# Designing a nanobody against ribosomal protein uS15

The target is bacterial small ribosomal subunit protein uS15.

Target sequence: MLTKEQKDEISKEFGKNEGDTGSTEVQIALLSARITYLTEHLQQQPKDFSSRRGLLKLVGQRRNFLNYLKSRNLSSYDTIIQRLAIRRQVSG

Starting nanobody, numbered sequentially rather than by an antibody scheme: QVQLQESGGGLVQPGGSLRLSCAASGSSISKNIMGWYRQPPGKQREWVATINNDGFTNYADSVKGRFAISRDNAKNTVYLQMNDLKPEDTAVYYCNALRYTSYSWGQGTQVTVSS

In silico complex, binder last:
């Protein structure tokens, strides 16, 4: 789904410092892209139960990263959820 | 890929208002998360406001209550209404469109708030 160039663009945009290419913020952004893609796919193909199961896994993974980030860096957590339009306490 | 062009920047007195526009072309922005960012002189680009595809908005603490982001999907355009402008709001303002991992940026429009 994501190319190397797309992953690199997100890493540059959401990485916090020089050398920060695999940070929690980057992972949240990548998961958010995949969640959006599968959500839109399921609007067109609602009986694709395999993709629905995959979406639930991605939502759970993003929630775990968000919880971790919140515990490690509340300021960064607040910023990322607002930049990515993630609703607080709702893992879409 | 969507192309973005900002406009509406300029010189304004403290306490004044400006309305920035971001015209999109190449594709519809109806499914994009749209945002405004700014780069103050000598500083890194910082986030200002975001509006998602269903109209939910978020703002940086420094602009809450003063700035309002809105979108007009029929005109393929996003706006930033800036009120009660302060010298620290001086920056080049950039429009941004996000869909999946595709990030598109405009060329920027200069806003200068001088005392």
């Amino acid at each position: 789904m994501l190319t190397k160039e797309q992953k690199d663009e997100i890493s540059k945009e959401f990485g916090k410092n020089e050398g920060d290419t695999g940070s929690t913020e980057v992972q949240i952004a990548l998961l958010s892209a995949r969640i959006t893609y599968l959500t839109e796919h399921l609007q067109q193909q609602p009986k694709d139960f395999s993709s629905r199961r995959g979406l639930l896994k991605l939502v759970g993974q993003r929630r775990n990263f968000l919880n971790y980030l919140k515990s490690r860096n509340l300021s960064s957590y607040d910023t990322i959820i607002q930049r990515l339009a993630i609703r607080r306490q709702v893992s879409g | 890929q969507v192309q973005l062009q900002e406009s509406g920047g300029g010189l304004v007195q403290p306490g004044g208002s400006l309305r920035l526009s971001c015209a999109a072309s190449g594709s519809s922005i109806s499914k994009n998360i749209m945002g405004w960012y700014r780069q103050p002189p000598g500083k890194q680009r910082e986030w200002v406001a975001t509006i998602n595809n269903d109209g939910f908005t978020n703002y940086a603490d420094s602009v809450k209550g003063r700035f309002a982001i809105s979108r007009d999907n029929a005109k393929n355009t996003v706006y930033l209404q800036m009120n009660d402008l302060k010298p620290e709001d001086t920056a080049v303002y950039y429009c941004n469109a996000l869909r999946y991992t595709s990030y598109s940026w405009g060329q920027g429009t200069q806003v200068t708030v001088s005392s």

All structures and outcomes here are computational predictions about the binding interface, not measurements.

## CDR3 and the CDR2 edge

Problem: Does the binder swap Y100F favour or disfavour predicted binding?

Solution: It does neither. In CDR3, phenylalanine keeps tyrosine's contacts with target T36, Y37 and E40, but lacks the hydroxyl that hydrogen-bonds to E40. That bond appears dispensable.

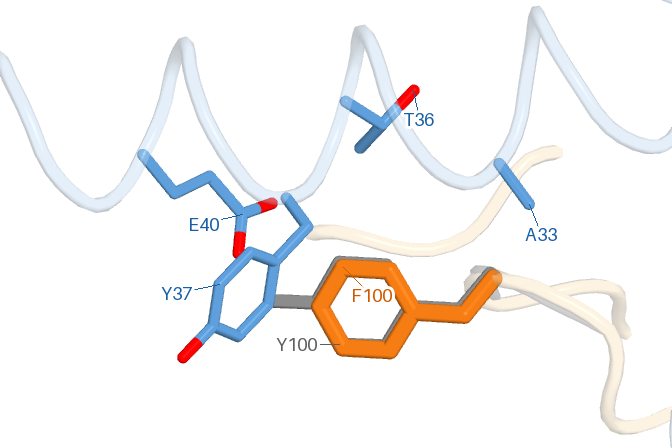
Y100F beside target T36, Y37 and E40, with the old side chain gray, the new one orange and target residues blue. The close-ups each come from a single predicted structure, whose polar contacts are dashed; some don't hold up in repeat predictions, and the text doesn't count them.

Problem: Does the variant with Y59V and Y100W retain less predicted affinity than the starting design?

Solution: No, it retains about the same. Tryptophan preserves the contacts at position 100, including the hydrogen bond to target E40. In CDR2, valine gives up only a glancing touch on target Q82.

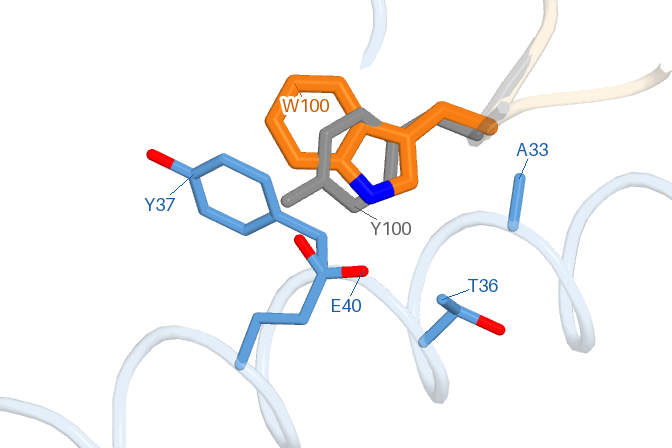
Y100W beside target T36, Y37 and E40.

Problem: Quick sanity check on N52Q: gain, loss, or wash?

Solution: A predicted wash. The longer CDR2 amide settles against target A85, which asparagine only grazes, and hydrogen-bonds to its backbone. Binder Y37 loses its packing against target R83, which may offset this.

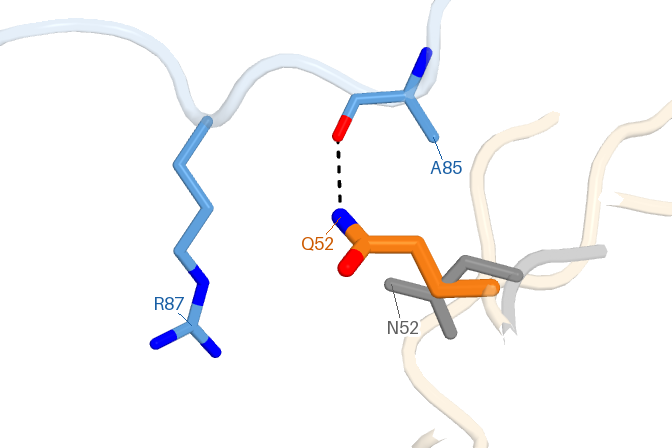
N52Q near target A85 and R87.

Problem: Do Y59W and T101S together favour or disfavour binding?

Solution: They are predicted to disfavour it. Binder Y59 only skims target Q82, whereas T101 nestles against target L2, Q6 and I10 and hydrogen-bonds to Q6. Losing threonine's methyl group might matter, but the variant cannot be placed reliably on the target, and neither swap is isolated.

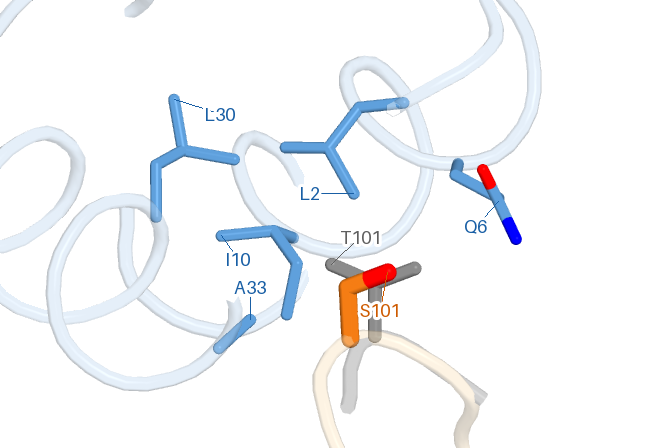
T101S, laid onto the earlier design's pose, near target L2, Q6 and I10.

Problem: Does the Y103K variant retain less affinity than the starting design?

Solution: Yes, it is predicted to retain less. Binder Y103 lies against target E9, E13 and F14, with a backbone hydrogen bond to E9. With lysine, the binding position becomes uncertain. The nearby glutamates might seem to invite a positive charge, but it apparently cannot replace the ring.

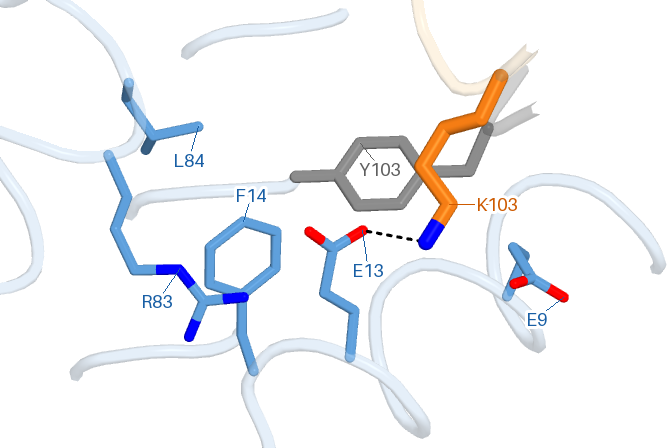
Y103K near target E9, E13 and F14.

Problem: Is N58A with Y103R a gain, a loss, or a wash?

Solution: A predicted loss. The swaps remove an amide resting on target Q82 and the ring beside target F14, and no dependable pose emerges. The lysine result casts suspicion on arginine, although this pair cannot settle the matter.

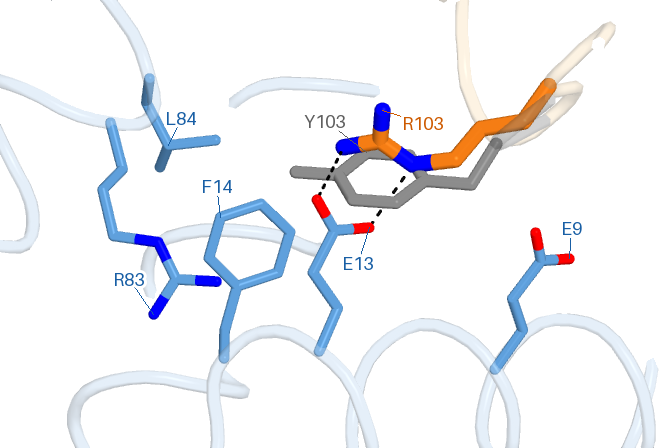
Y103R near target E9, E13 and F14.

Problem: Does pairing Y59V with L98E favour or disfavour binding?

Solution: It disfavours predicted binding. Binder L98 originally brushes target L84, and the variant's placement is unclear. Since Y59V is tolerated alongside Y100W, the likelier culprit is the new charge near a hydrophobic surface.

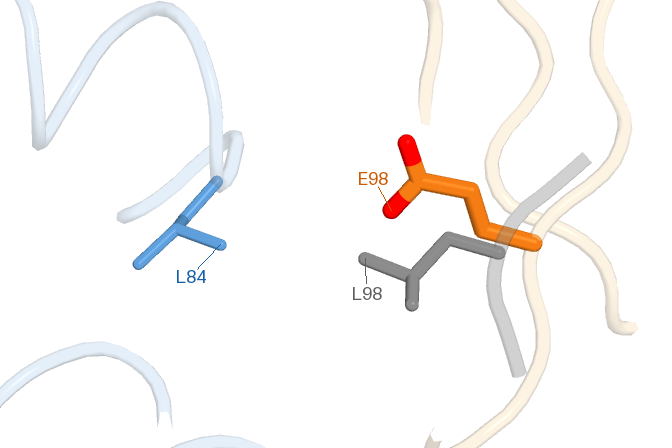
L98E near target L84.

Problem: Does the variant with Y100I and S102T retain less predicted affinity?

Solution: No, it retains roughly as much. Isoleucine trades the ring's contacts with target T36, Y37 and E40 for contact with A33, while position 102 still just grazes target E9. Position 100 seems to accept quite different hydrophobic shapes.

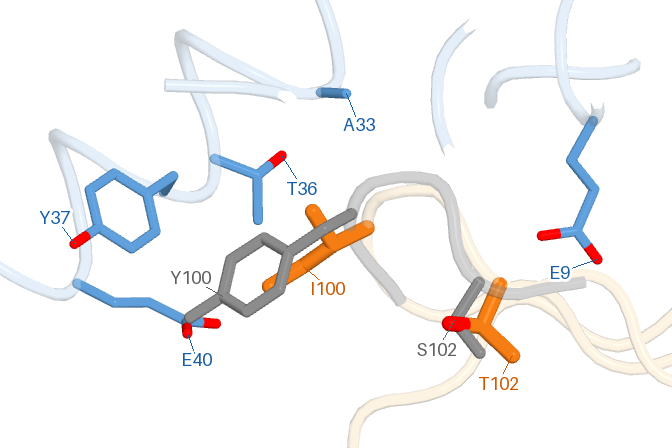
Y100I and S102T with target E9, A33, T36, Y37 and E40.

Problem: Quick check on D54G with Y103F: gain, loss, or wash?

Solution: A computed wash. Position 54 makes no lasting target contact in either form. F103 loses the backbone hydrogen bond but still lies against target E9, E13 and F14, and also reaches I10. Set beside lysine and arginine, this suggests that the ring is what counts.

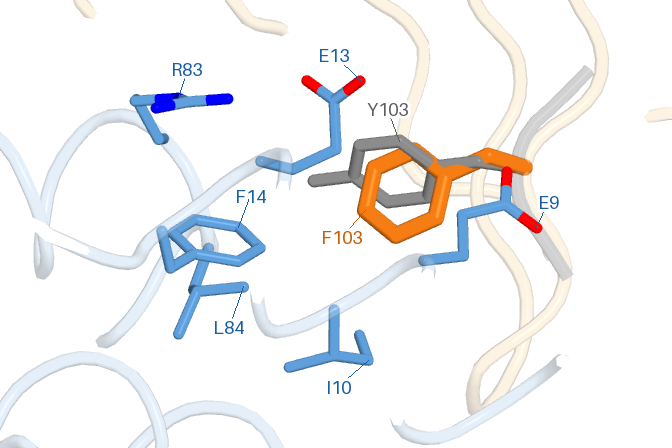
Y103F among target E9, I10, E13 and F14.

Problem: Do Y100H and Y103K favour or disfavour binding?

Solution: They disfavour it in the prediction. The original tyrosines touch target Y37 and F14 respectively, but the variant's pose is too uncertain to assign new contacts. Y103K is harmful alone, so this says little about histidine beyond its failure to rescue the design.

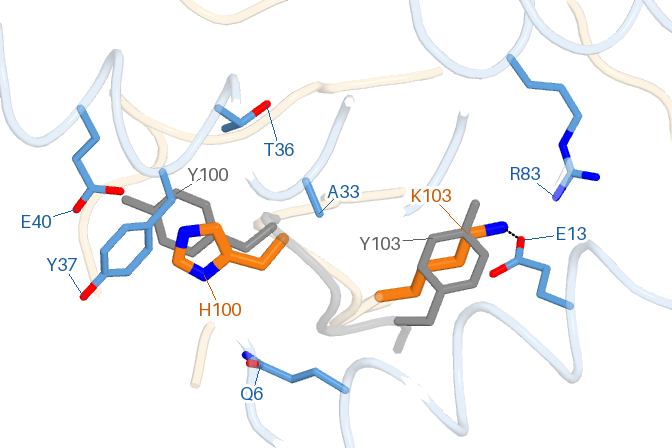
Y100H and Y103K with target E13, T36, Y37 and E40.

## CDR1 and the target helix around T36

Problem: Does the variant with K31P and Y100L retain less affinity than the starting design?

Solution: No, it is predicted to hold more, and becomes the best design so far. Where binder K31 only brushes target E40, proline rests against target Y37 and E40. L100 keeps contact with target Y37 and trades T36 and E40 for R34.

The whole pose shifts. Binder I33 reaches target S32, and binder T50 hydrogen-bonds to the backbone of target R83. Meanwhile, binder Y37 lets go of R83, and binder R99 loses its salt bridge to E40. Proline may stiffen CDR1 in a useful shape, but the credit belongs to the pair, and both swaps carry forward.

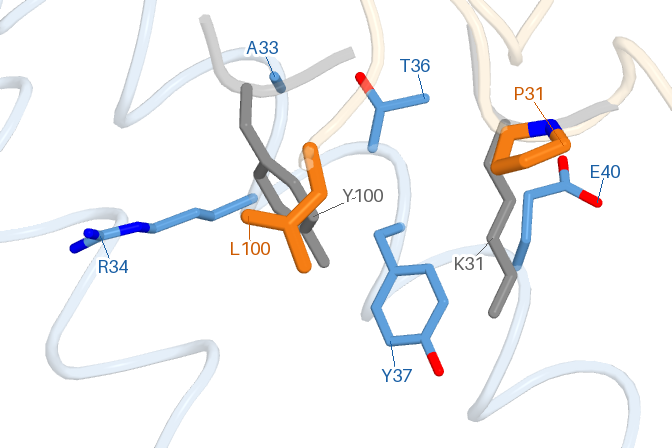
K31P and Y100L near target R34, Y37 and E40, with the old binder laid onto the new pose.

Problem: On this new background, is I33V a gain, a loss, or a wash?

Solution: A predicted loss. Isoleucine spans target S32 and L84, while the shorter valine reaches only L84. The pose moves, and binder P31 parts from target Y37 and E40. One methyl group appears to help keep CDR1 seated.

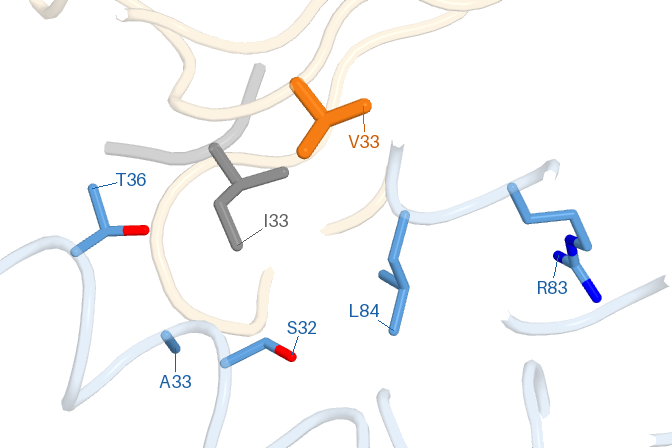
I33V near target S32 and L84.

## CDR2 and the target's C-terminal stretch

Problem: Do F56E and N58I favour or disfavour binding?

Solution: They strongly disfavour predicted binding. In the best design so far, binder F56 lies along target A85, I86 and R87, and N58 meets target Q82. The variant has no reliable placement. Exchanging a broad ring for a charge could be costly, as could losing the amide, and the two effects cannot be separated.

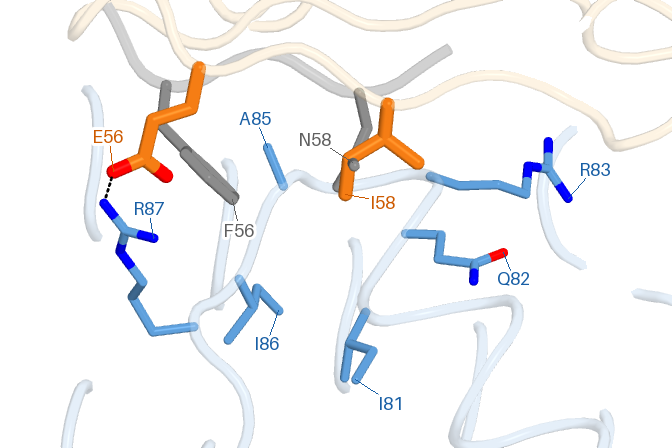
F56E and N58I near target Q82, A85, I86 and R87.

## CDR3 and the target's N-terminal helices

Problem: Does the variant with T101S and S102R retain less affinity than the best design so far?

Solution: Yes, far less is predicted. Both original residues only skim the target's N-terminal end. S101 now rests on target L2, R102 grazes target Q6, and binder L98 loses contact with target A29. These modest changes do not explain so large a drop.

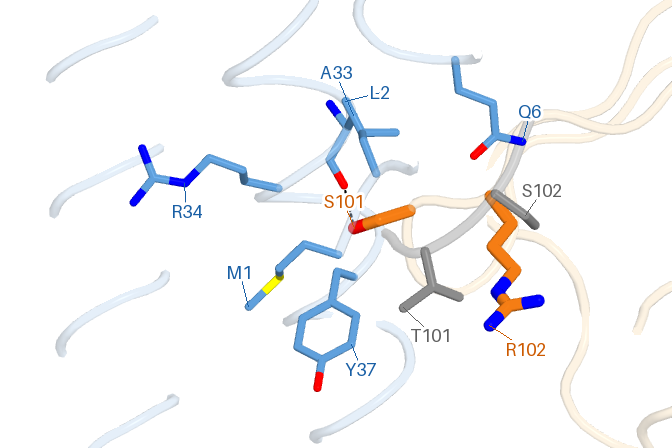
T101S and S102R near target M1, L2 and Q6, with the old binder laid onto the new pose.

Problem: Quick sanity check on S30A with L98Y: gain, loss, or wash?

Solution: A predicted loss. Position 30 hardly meets target E40 either way. Y98 keeps leucine's contacts with target A29 and A33, adds I10 and L84, and hydrogen-bonds to the A29 backbone. The richer contacts do not account for the result; the ring may be too bulky, or the serine may be missed.

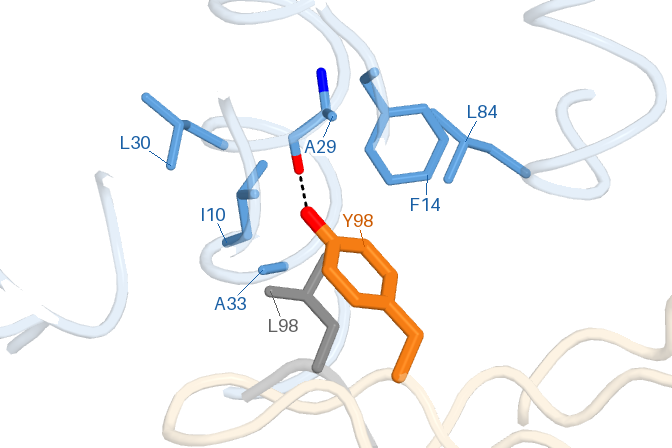
L98Y among target I10, A29, A33 and L84.

Problem: Does R99G favour or disfavour binding?

Solution: It strongly favours predicted binding and joins the best design so far. Arginine, already without its salt bridge in this pose, only grazes target L2 and A33, as does glycine. Elsewhere, binder L98 moves from target A29 to I10, binder Q1 gains a hydrogen bond to target Q6, and binder W105 loses one to target E9. Removing a long, unpartnered charge, or freeing the backbone, may let CDR3 settle better.

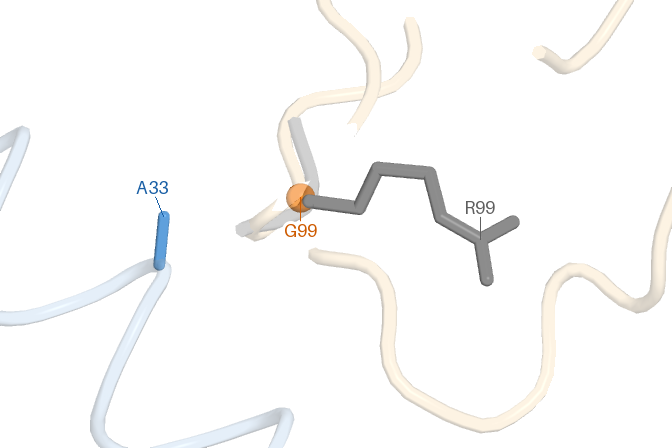
R99G near target A33.

Problem: Does the L98T variant retain less affinity than this G99 design?

Solution: Yes, it is modelled to retain less. Leucine fits against target I10 and A33, whereas the smaller, more polar threonine scarcely reaches A33. A new hydrogen bond from binder N52 to target T36 apparently cannot make up for the lost hydrophobic contact.

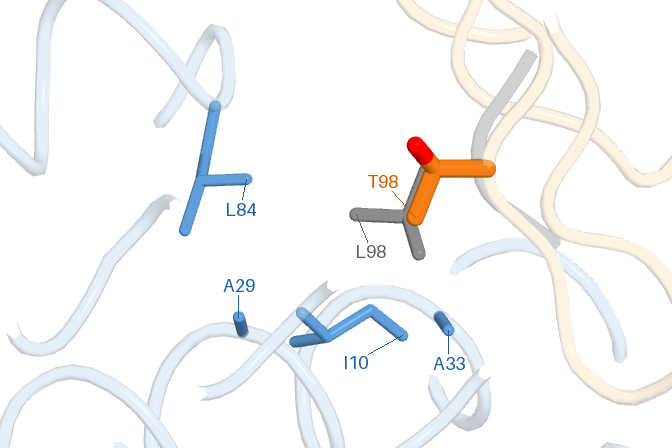
L98T near target I10 and A33.

## The flanks at target Q82 and Y37

Problem: Is Y59I a gain, a loss, or a wash?

Solution: A predicted wash, and it is not kept. Tyrosine's faint contact with target Q82 disappears, and binder N58 gains a hydrogen bond to the backbone of target I81. Position 59 appears peripheral.

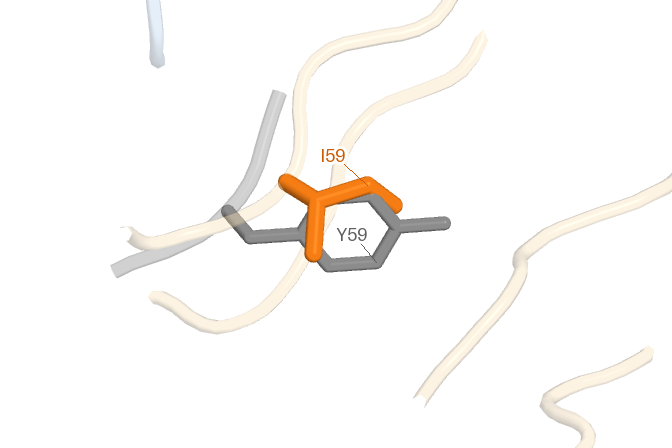
Y59I, with no target residue close enough to be drawn.

Problem: Do N58A and L100Y together favour or disfavour binding?

Solution: They favour predicted binding, and both are kept. A58 still touches target Q82 but gives up asparagine's hydrogen bond to its backbone. Y100 meets target R34 and Y37, just as leucine does. The benefit may be indirect, since binder L98 now reaches target F14 and the backbone of binder Y103 hydrogen-bonds to target Q6. Neither swap can claim it alone.

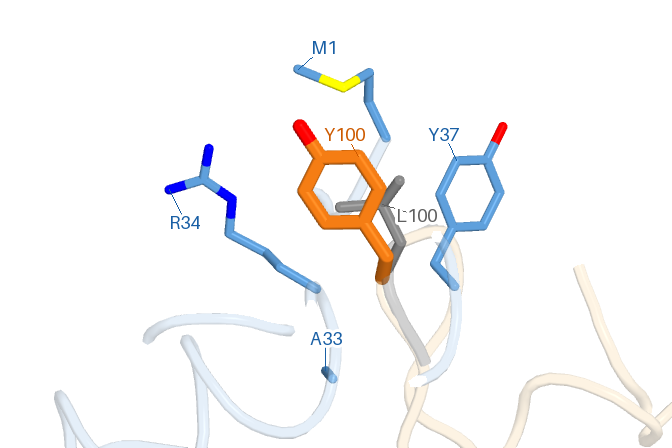
L100Y near target R34 and Y37.

## The whole interface

The overall best design carries K31P, N58A and R99G, with position 100 back at its original tyrosine. It is predicted to bind far better than the start, with a confidently modelled interface.

Final sequence: QVQLQESGGGLVQPGGSLRLSCAASGSSISPNIMGWYRQPPGKQREWVATINNDGFTAYADSVKGRFAISRDNAKNTVYLQMNDLKPEDTAVYYCNALGYTSYSWGQGTQVTVSS

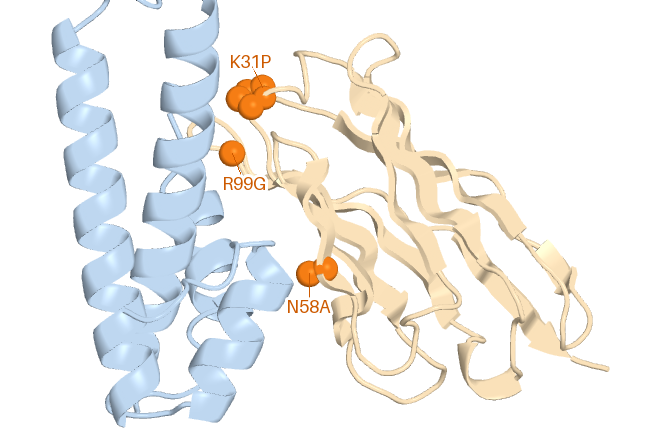
The final complex, with the target pale blue, the binder pale orange and side chains that differ from the start as orange spheres.

In CDR3, the predictions favour a medium-sized hydrophobic residue at 98, where leucine meets target I10, F14 and A33. They also favour glycine at 99, tested only after the pose shifts, and an aromatic ring at 103, which ends up against target Q6, E9 and I10. Position 100 is more forgiving, accepting several aromatic and aliphatic side chains.

In CDR1, the favoured design has proline at 31 and isoleucine at 33, set against the target helix from S32 to E40. In CDR2, T50, N52, F56 and a small A58 line the target from Q82 to R87. Framework residues Y37 and W47 hold target R83, and salt bridges link binder R45 to target E13 and binder D54 to target R87.

The predictions argue against lysine at 103, threonine at 98 and shortening I33 to valine. Paired swaps also caution, less decisively, against arginine at 102 or 103, glutamate at 56 or 98, tyrosine at 98 and serine at 101. Overall, they favour well-fitted hydrophobic side chains over added charges or extra hydrogen bonds.